# Side-chain replacements in an antibody Fv against a RelE/ParE family toxin

The target is a bacterial type II toxin-antitoxin system RelE/ParE family toxin, or possibly one domain of it: MKVVWSPLALQKLGDAAEFISLDNPVAAEHWVNEVFDKTDLLSSMPEMGRMVPELPHTNYREILFGHYRIIYSLSHEIRVLTVRSCRQILTESDV

The starting Fv, with its heavy chain (HC) and light chain (LC) each numbered sequentially: VH: EVKLLESGPGLVQPSQTLSLTCTVSGFSLTNYEVSWVRQPPGKGLEWIAAIRHDGKKLYNSALKSRLSINRDTSKSQVFLKMNSLQTEDTAIYFCTRSGINYFIDYWGPGTMVTVSS VL: DIQMTQSPPSLSASLGDKVTITCQASQDVLNLLAWYQQKPGKAPRQLIRYISELELGTPSRFSGSGSGRDFSFSISNVASEDIASYYCLQDLDKITFGAGTKLEIK

Co-folded model of the target and the binder:
Amino acid sequence: MKVVWSPLALQKLGDAAEFISLDNPVAAEHWVNEVFDKTDLLSSMPEMGRMVPELPHTNYREILFGHYRIIYSLSHEIRVLTVRSCRQILTESDV
Amino acid sequence: EVKLLESGPGLVQPSQTLSLTCTVSGFSLTNYEVSWVRQPPGKGLEWIAAIRHDGKKLYNSALKSRLSINRDTSKSQVFLKMNSLQTEDTAIYFCTRSGINYFIDYWGPGTMVTVSS
Amino acid sequence: DIQMTQSPPSLSASLGDKVTITCQASQDVLNLLAWYQQKPGKAPRQLIRYISELELGTPSRFSGSGSGRDFSFSISNVASEDIASYYCLQDLDKITFGAGTKLEIK
């Protein structure tokens, strides 16, 4: 099953990486690589993420990685919708 | 090297205002969250207040009416004030840092505050 | 504020035992849970973050598990240097600690 990143998800990934790089640029690069490694596992384990508890009537799932939520939809393809800090309030308009 | 060092009065009387200073080095307050955590003798840890990297202030809800947290980023200092002290406020007060990855990653040695008449 | 209910308040163990401490949050805290060790007279030290990730220098006999609201911390092969108090901590927004568990060795 193919994993596709939305433009919003890529923008949010970049924003998170930029924030991490204020402390340690090497850590930011490592973090980005680990996010891609983790989301690539969805191609073989599409249900590994839990259902998003704030959005119970959607097909949205999430992987928790560090203090970030990686939110994806599971249908005919896996679409990474956004990356958000765990402290951000999540509503349907944020995906 | 990351360091946090608390300073305060040691002994204070009930009804007075506690003023604590945390002096930090090895990091910028504009990049990290600093919290105050206290521990009464023989008892557990209690988080009391924080100031985030962007200046947002957070307070323990039970103590909020008596607390004020501030910082001077140019002096690398964080300040805690607690008014209307009671003997139950006797504790070791720790200054702590939370990292980019959250959770407290550095603790000061703590300063003992005794509230006694 | 989020409440962390930690159990038990104290434990007495023999060397080599396995012990388990639990924490329950009053709401979902995602994976934003850590475990701290405090030896007498010292500041606490982080052992585990993100439920199960060992910090550098944490012996592999320490472990964490759980999700959402329910979390466990275990020490296998308890050693004399493990005499300490242990605290769970959540960091979703405001930090809150569990009440702590004092571990003693018989």

Every structure and every effect on binding here is a computed prediction, not a measurement.

## HC Y102F and LC L32F

With HC Y102F and LC L32F, predicted binding is worse than that of the starting design, our first incumbent. HC Y102, in CDR-H3, packs against target H67 and R87 and hydrogen-bonds to S85, while LC L32, in CDR-L1, rests on target H67 and C86. The mutant has no reliable docked structure, so the lost hydroxyl and the added bulk are both only suspects.

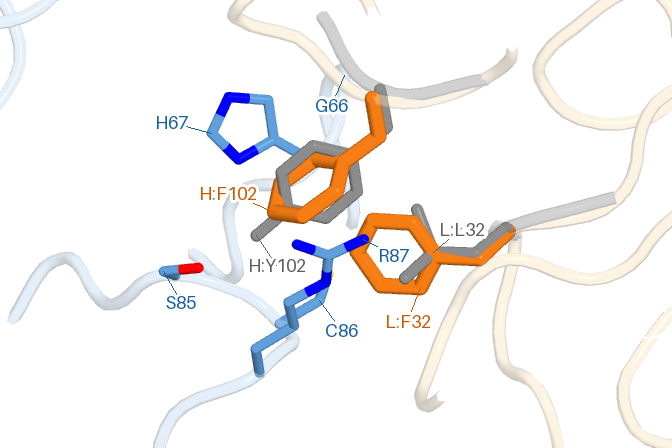
HC Y102F and LC L32F laid onto the earlier pose near target H67, S85, C86 and R87, with old side chains gray, new ones orange and target residues blue. The close-ups each come from a single predicted structure, whose polar contacts are dashed; the description keeps to bonds found in a majority of the models.

## HC N31I and LC D93Y

For the HC N31I and LC D93Y mutant, the modelled interface binds better. The contacts don't explain why. LC D93, in CDR-L3, only grazes target R87, and neither its tyrosine successor nor either residue at HC 31, in CDR-H1, touches the target consistently. Both replacements carry forward.

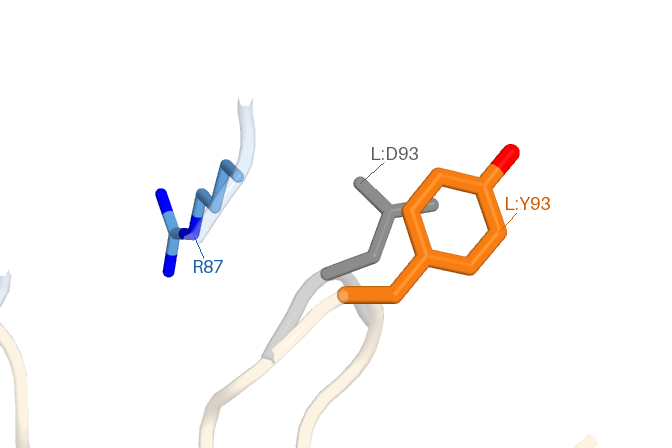
LC D93Y beside target R87.

## HC Y102S

The HC Y102S mutant is expected to bind the target better, and becomes the incumbent. Serine gives up the tyrosine's packing and its bond to target S85, and instead hydrogen-bonds to target R87 through its backbone.

The pose shifts too, perhaps because a small residue lets CDR-H3 settle differently. HC I31 now packs on target L22, HC Y32 packs on D23, and HC R52 bonds to the R87 backbone. In exchange, LC L30 leaves target C86, and hydrogen bonds from LC N31 to G66 and from the LC D91 backbone to R87 disappear.

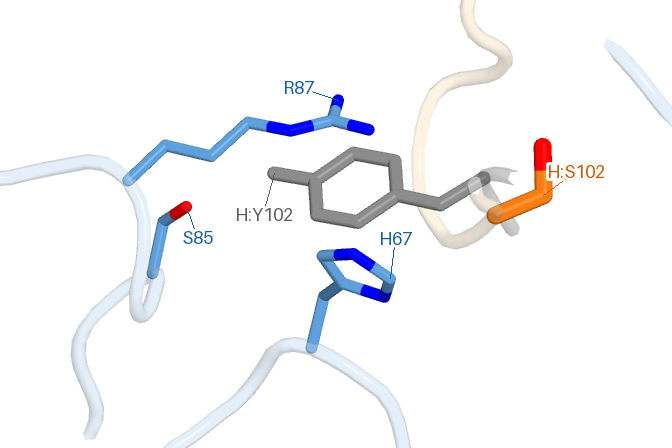
HC Y102S with target H67, S85 and R87.

## LC Y50F and LC Y93V

LC Y50F with LC Y93V is predicted to make a looser binder than the incumbent. LC Y50, in CDR-L2, packs on target G66 and H67 and hydrogen-bonds to H67; phenylalanine keeps only the G66 contact. In the current pose, LC Y93 bonds to target E54 and the C86 backbone and packs on Q88 and I89, whereas valine touches just L90. Backbone bonds from HC G99 and HC S102 to target R87 also vanish. Either tyrosine could be the costly loss.

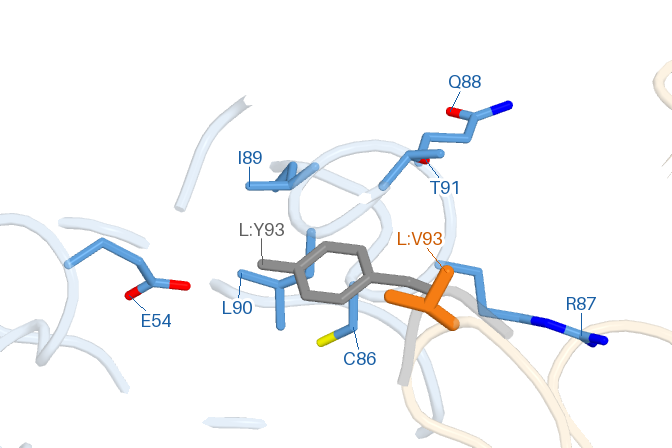
LC Y93V with target E54 and the stretch from C86 to T91.

## HC S98T and LC Y50K

Predicted affinity following HC S98T and LC Y50K turns out far lower, and the mutant finds no convincing pose. HC S98 only brushes target R87, so the larger change in contacts would be at LC Y50. A flexible, charged lysine seems a poor substitute for a ring lying against target G66 and H67, though the threonine may contribute.

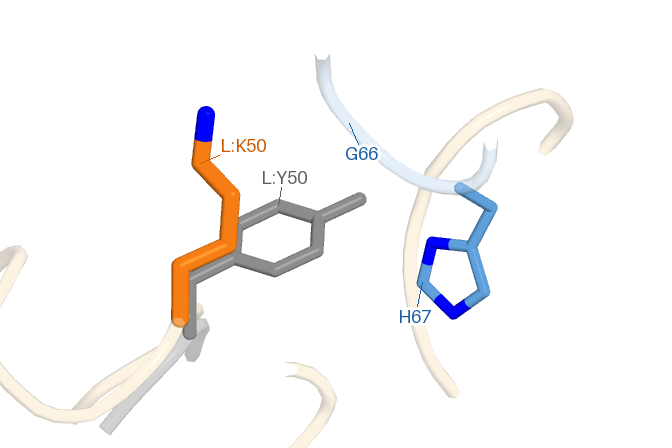
LC Y50K near target G66 and H67.

## HC G99V and HC F103H

After HC G99V and HC F103H, computed binding is far worse than the incumbent's. In CDR-H3, HC G99 bonds to target R87 through its backbone and HC F103 packs on target H67. Valine restricts backbone shapes that glycine allows, and histidine is more polar than phenylalanine. Either could unsettle the loop, but the mutant yields no trustworthy complex to inspect.

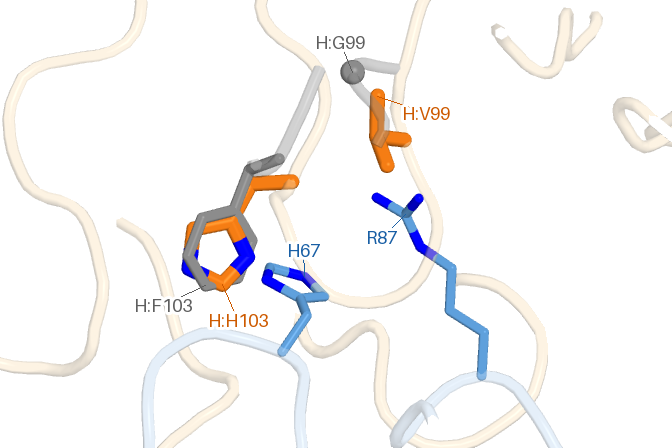
HC G99V and HC F103H laid onto the earlier pose, with target H67 and R87.

## LC L30Q and LC L32V

With LC L30Q and LC L32V, the interface is predicted to bind better, and both are kept. These CDR-L1 positions retain their partners: LC Q30 packs on target L64 and R69, and LC V32 on target H67 and C86. What is new is a hydrogen bond from LC Y50 to the target H67 backbone. Valine may leave more room there, and glutamine may suit the charged R69 better than leucine does, but their effects can't be separated.

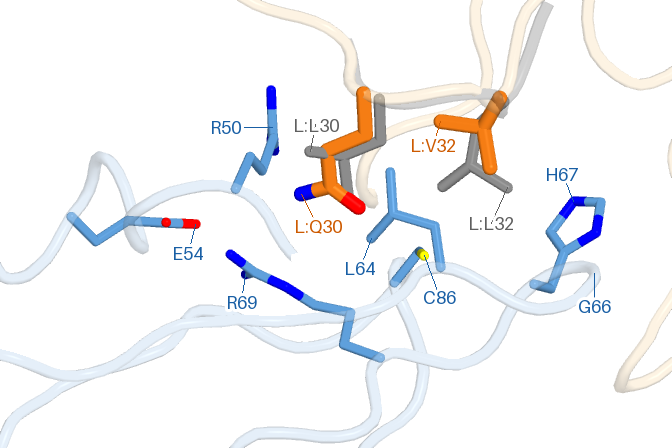
LC L30Q and LC L32V with target residues including L64, H67, R69 and C86.

## HC I100L and HC S102Y

The mutant carrying HC I100L and HC S102Y is expected to bind far worse. In the incumbent, HC I100 packs on target F19 and Y68, and both positions make backbone hydrogen bonds to target R87. Moving a side-chain branch while restoring a large ring may disrupt that arrangement, although no dependable pose emerges to show it.

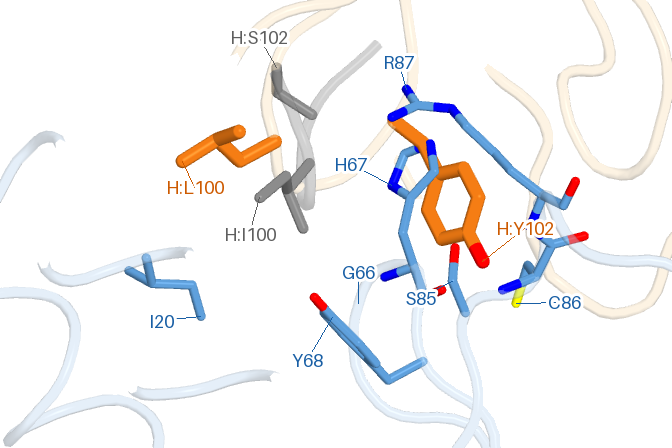
HC I100L and HC S102Y laid onto the earlier pose, near target I20, H67, Y68 and R87.

## HC F103Y and LC Y50R

HC F103Y plus LC Y50R is predicted to make a much looser binder. Both original rings pack on target H67. In the mutant, HC Y103 has no stable contact, and LC R50 forms a salt bridge with target E34 in a shifted pose. HC I100 picks up target I20 and D23, but HC G99 and HC S102 lose their bonds to R87, and LC D28 loses its salt bridge to target R50. The new contacts appear to be poor compensation.

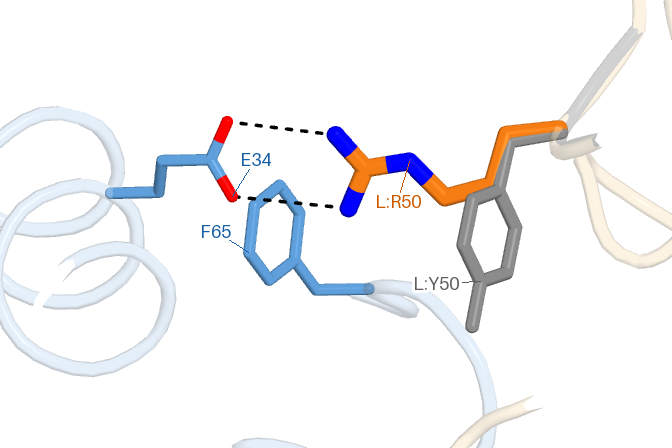
LC Y50R with target E34 and F65, the old binder laid onto the new pose.

## LC Y93D

Modelled affinity following LC Y93D is essentially unchanged, so the incumbent stays. The tyrosine packs on target I89, while the aspartate hardly reaches target R87, and LC Y50 loses its bond to the H67 backbone. Neither lost contact seems essential in this design.

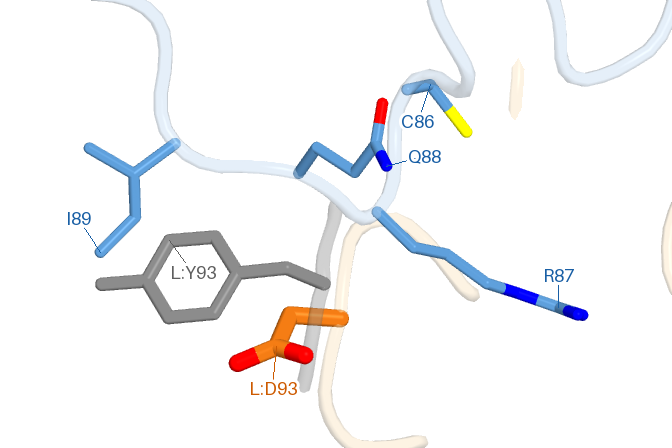
LC Y93D beside target C86, R87, Q88 and I89.

## HC S102Y and LC N31S

With HC S102Y and LC N31S, predicted binding falls far below the incumbent's. HC S102 supplies a backbone bond to target R87, and LC N31, in CDR-L1, packs on target L64. One side chain grows and the other shrinks, and with no credible docking for the mutant, this pair alone can't say which matters.

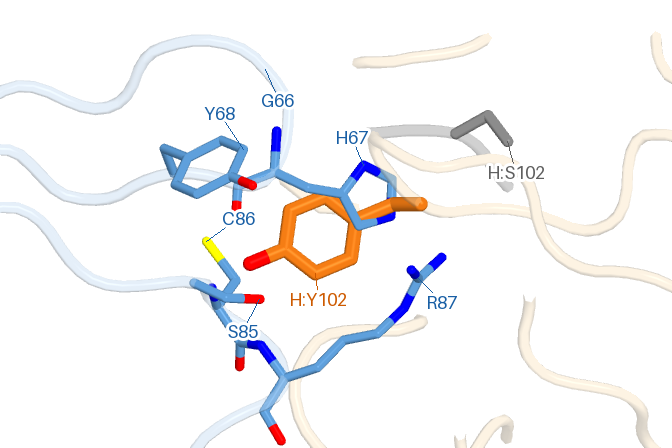
HC S102Y laid onto the earlier pose, near target H67, Y68, S85 and R87.

## HC S102Y

For HC S102Y alone, the computed interface binds far worse, again without a reliable pose. This replacement is therefore enough to account for the drops seen alongside HC I100L and LC N31S. Tyrosine docked in the starting design, so the trouble probably lies in its fit to the current arrangement, where the serine backbone holds target R87.

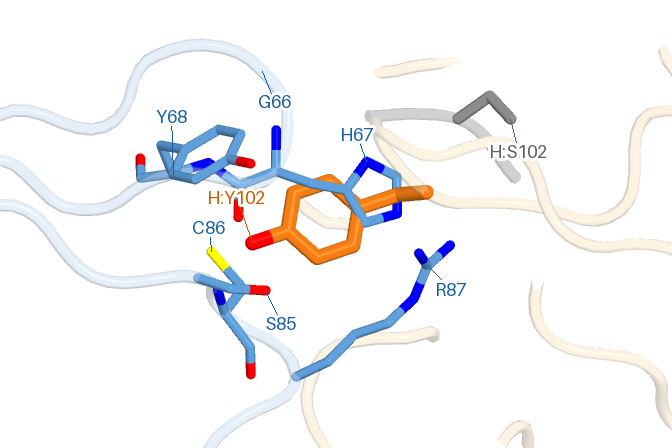
HC S102Y laid onto the earlier pose, with target G66 to Y68 and S85 to R87.

## HC F103W and LC V32I

The HC F103W and LC V32I mutant is predicted to bind worse. Both larger side chains keep their partners: target H67 for the tryptophan, H67 and C86 for the isoleucine. HC N101 gains a bond to target S85, but HC G99 lets go of R87 and LC Q30 of R69. Extra bulk around H67 may push neighboring contacts apart.

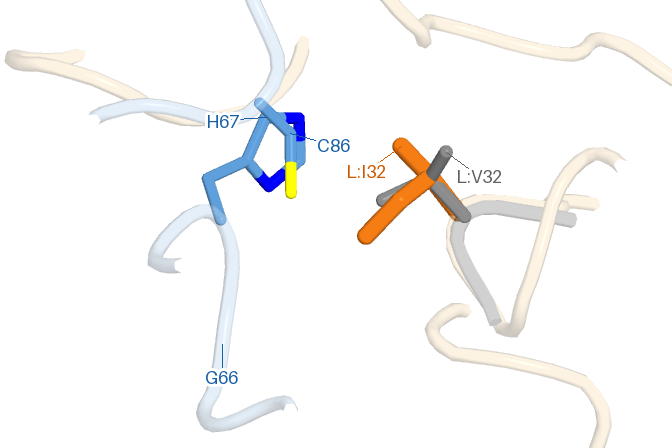
LC V32I with target G66, H67 and C86.

## HC Y32K and HC E33D

HC Y32K with HC E33D is expected to make a tighter binder, and this mutant takes over as incumbent. In CDR-H1, HC Y32 packs on and hydrogen-bonds to target D23; lysine forms a salt bridge there instead. HC E33 has by now almost lost touch with target R87, and the shorter aspartate restores the starting design's salt bridge. Matching both charges plausibly outweighs the loss of the bond from LC Y50 to the target H67 backbone, though neither replacement is tested alone.

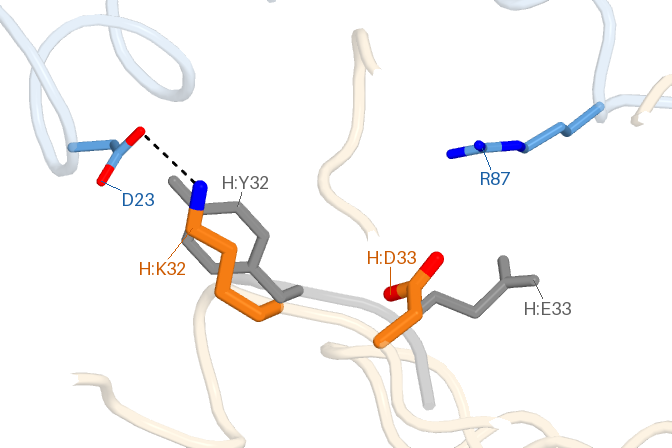
HC Y32K and HC E33D with target D23 and R87.

## HC S102Y, with HC K32 and D33 in place

Predicted affinity following HC S102Y turns out lower. This time the tyrosine docks, keeping the backbone bond to target R87 and adding a hydrogen bond to D23. Nearby, HC I100 gains packing on target Y68 but loses its own backbone bond to R87. The ring seems to be accommodated at its neighbor's expense.

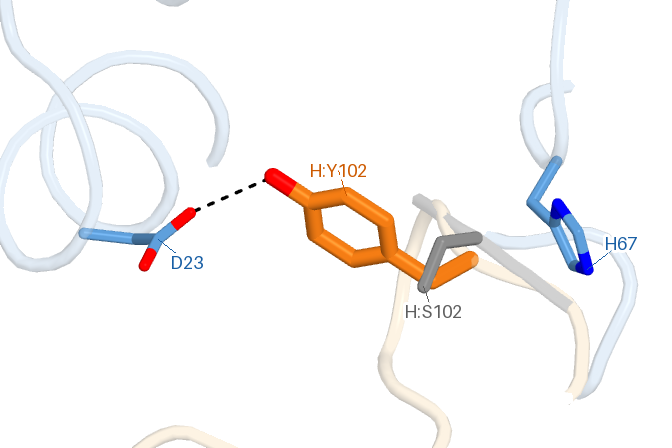
HC S102Y with target D23 and H67.

## HC I100L and HC S102Y, with HC K32 and D33 in place

Binding after HC I100L and HC S102Y is predicted to be worse than the incumbent's. Leucine still packs on target F19 and tyrosine bonds to D23, but both positions lose their backbone bonds to R87. HC N101 also loses its bond to the target H67 backbone, while LC Y50 regains one. Tyrosine is unfavorable by itself, so leucine's share is unclear.

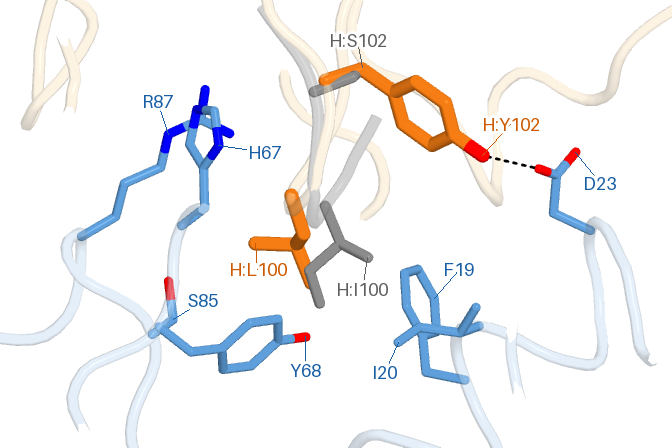
HC I100L and HC S102Y with target residues including F19, D23, H67 and R87.

## HC I100L and HC F103I

For the HC I100L and HC F103I mutant, the interface is predicted to bind worse. Leucine packs on target F19 and R87, with its backbone bonding to H67 instead of R87. Isoleucine scarcely reaches target H67, where the flat phenylalanine ring packed. HC G99 loses target R87, and HC N101 loses H67 and Y68, suggesting that these hydrophobic swaps unseat much of the loop.

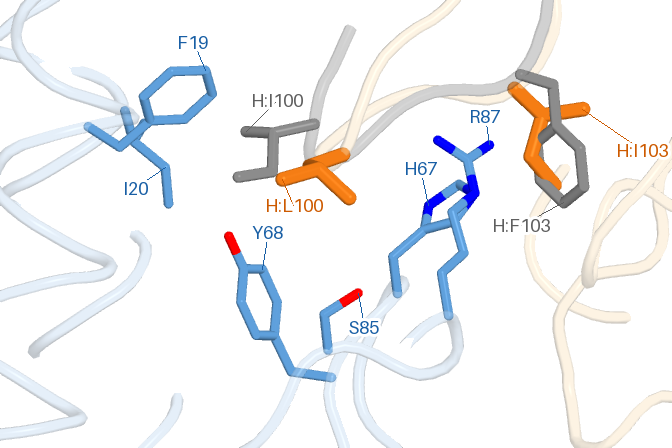
HC I100L and HC F103I with target residues including F19, H67, Y68 and R87.

## LC Y50L and LC Y93R

The LC Y50L and LC Y93R mutant is expected to bind far worse, and settles into no clear pose. Leucine lacks the ring and hydroxyl that LC Y50 uses at target G66 and H67. LC Y93 packs on target R87 and I89, so arginine there could bring two positive charges together. Either might cause the drop.

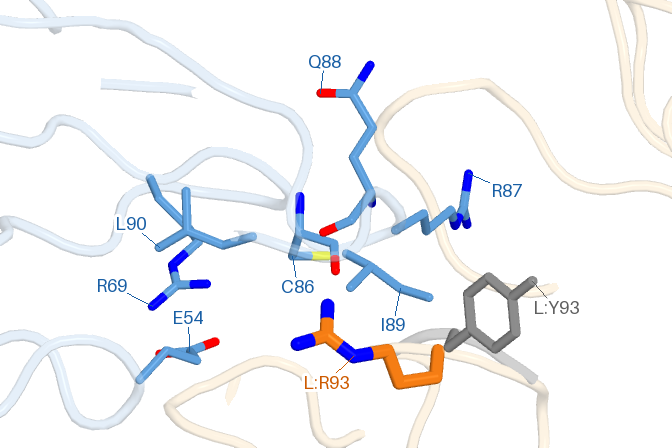
LC Y93R laid onto the earlier pose, near target E54, R69, R87 and I89.

## The final design

The best design overall carries HC N31I, Y32K, E33D and Y102S, with LC L30Q, L32V and D93Y. It has a confidently modelled interface and is predicted to bind far better than the start.

Its sequence is: VH: EVKLLESGPGLVQPSQTLSLTCTVSGFSLTIKDVSWVRQPPGKGLEWIAAIRHDGKKLYNSALKSRLSINRDTSKSQVFLKMNSLQTEDTAIYFCTRSGINSFIDYWGPGTMVTVSS VL: DIQMTQSPPSLSASLGDKVTITCQASQDVQNVLAWYQQKPGKAPRQLIRYISELELGTPSRFSGSGSGRDFSFSISNVASEDIASYYCLQDLYKITFGAGTKLEIK

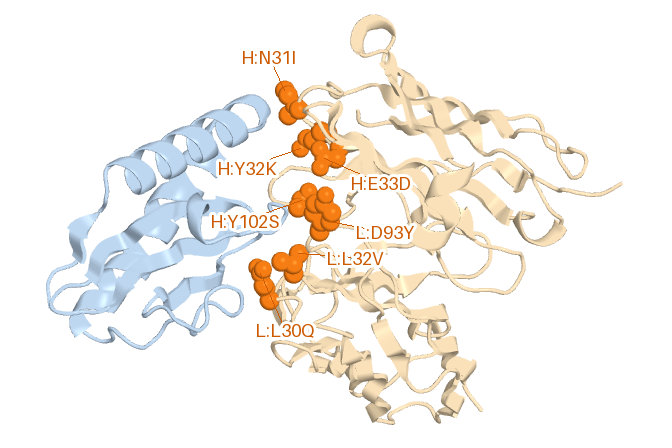
The final complex, with the target pale blue, the binder pale orange and side chains that differ from the start as orange spheres.

## What this target wants from a binder

The predictions favor an interface built around two target loop residues, R87 and H67. R87 takes salt bridges from HC D33 and LC D91, plus backbone hydrogen bonds from HC G99, I100 and S102. A small residue at HC 102 has the clearest support, since serine beats tyrosine in every direct comparison.

Around target H67, the favored set is phenylalanine at HC 103, tyrosine at LC 50 and a compact valine at LC 32, with hydrogen bonds from HC N101 and LC D91. Every mutant altering HC F103 or LC Y50 fares worse, although each carries a second replacement.

Farther out, the favored design pairs opposite charges, HC K32 with target D23 and LC D28 with target R50. It covers target F19 with HC I100 and H53, L22 with HC I31, and L64 with LC Q30 and N31. LC 93 looks more forgiving, accepting tyrosine or aspartate.

The predictions argue against extra bulk in CDR-H3 or beside target H67, against positive charge at LC 50, and against gaining peripheral contacts at the cost of the backbone bonds to target R87.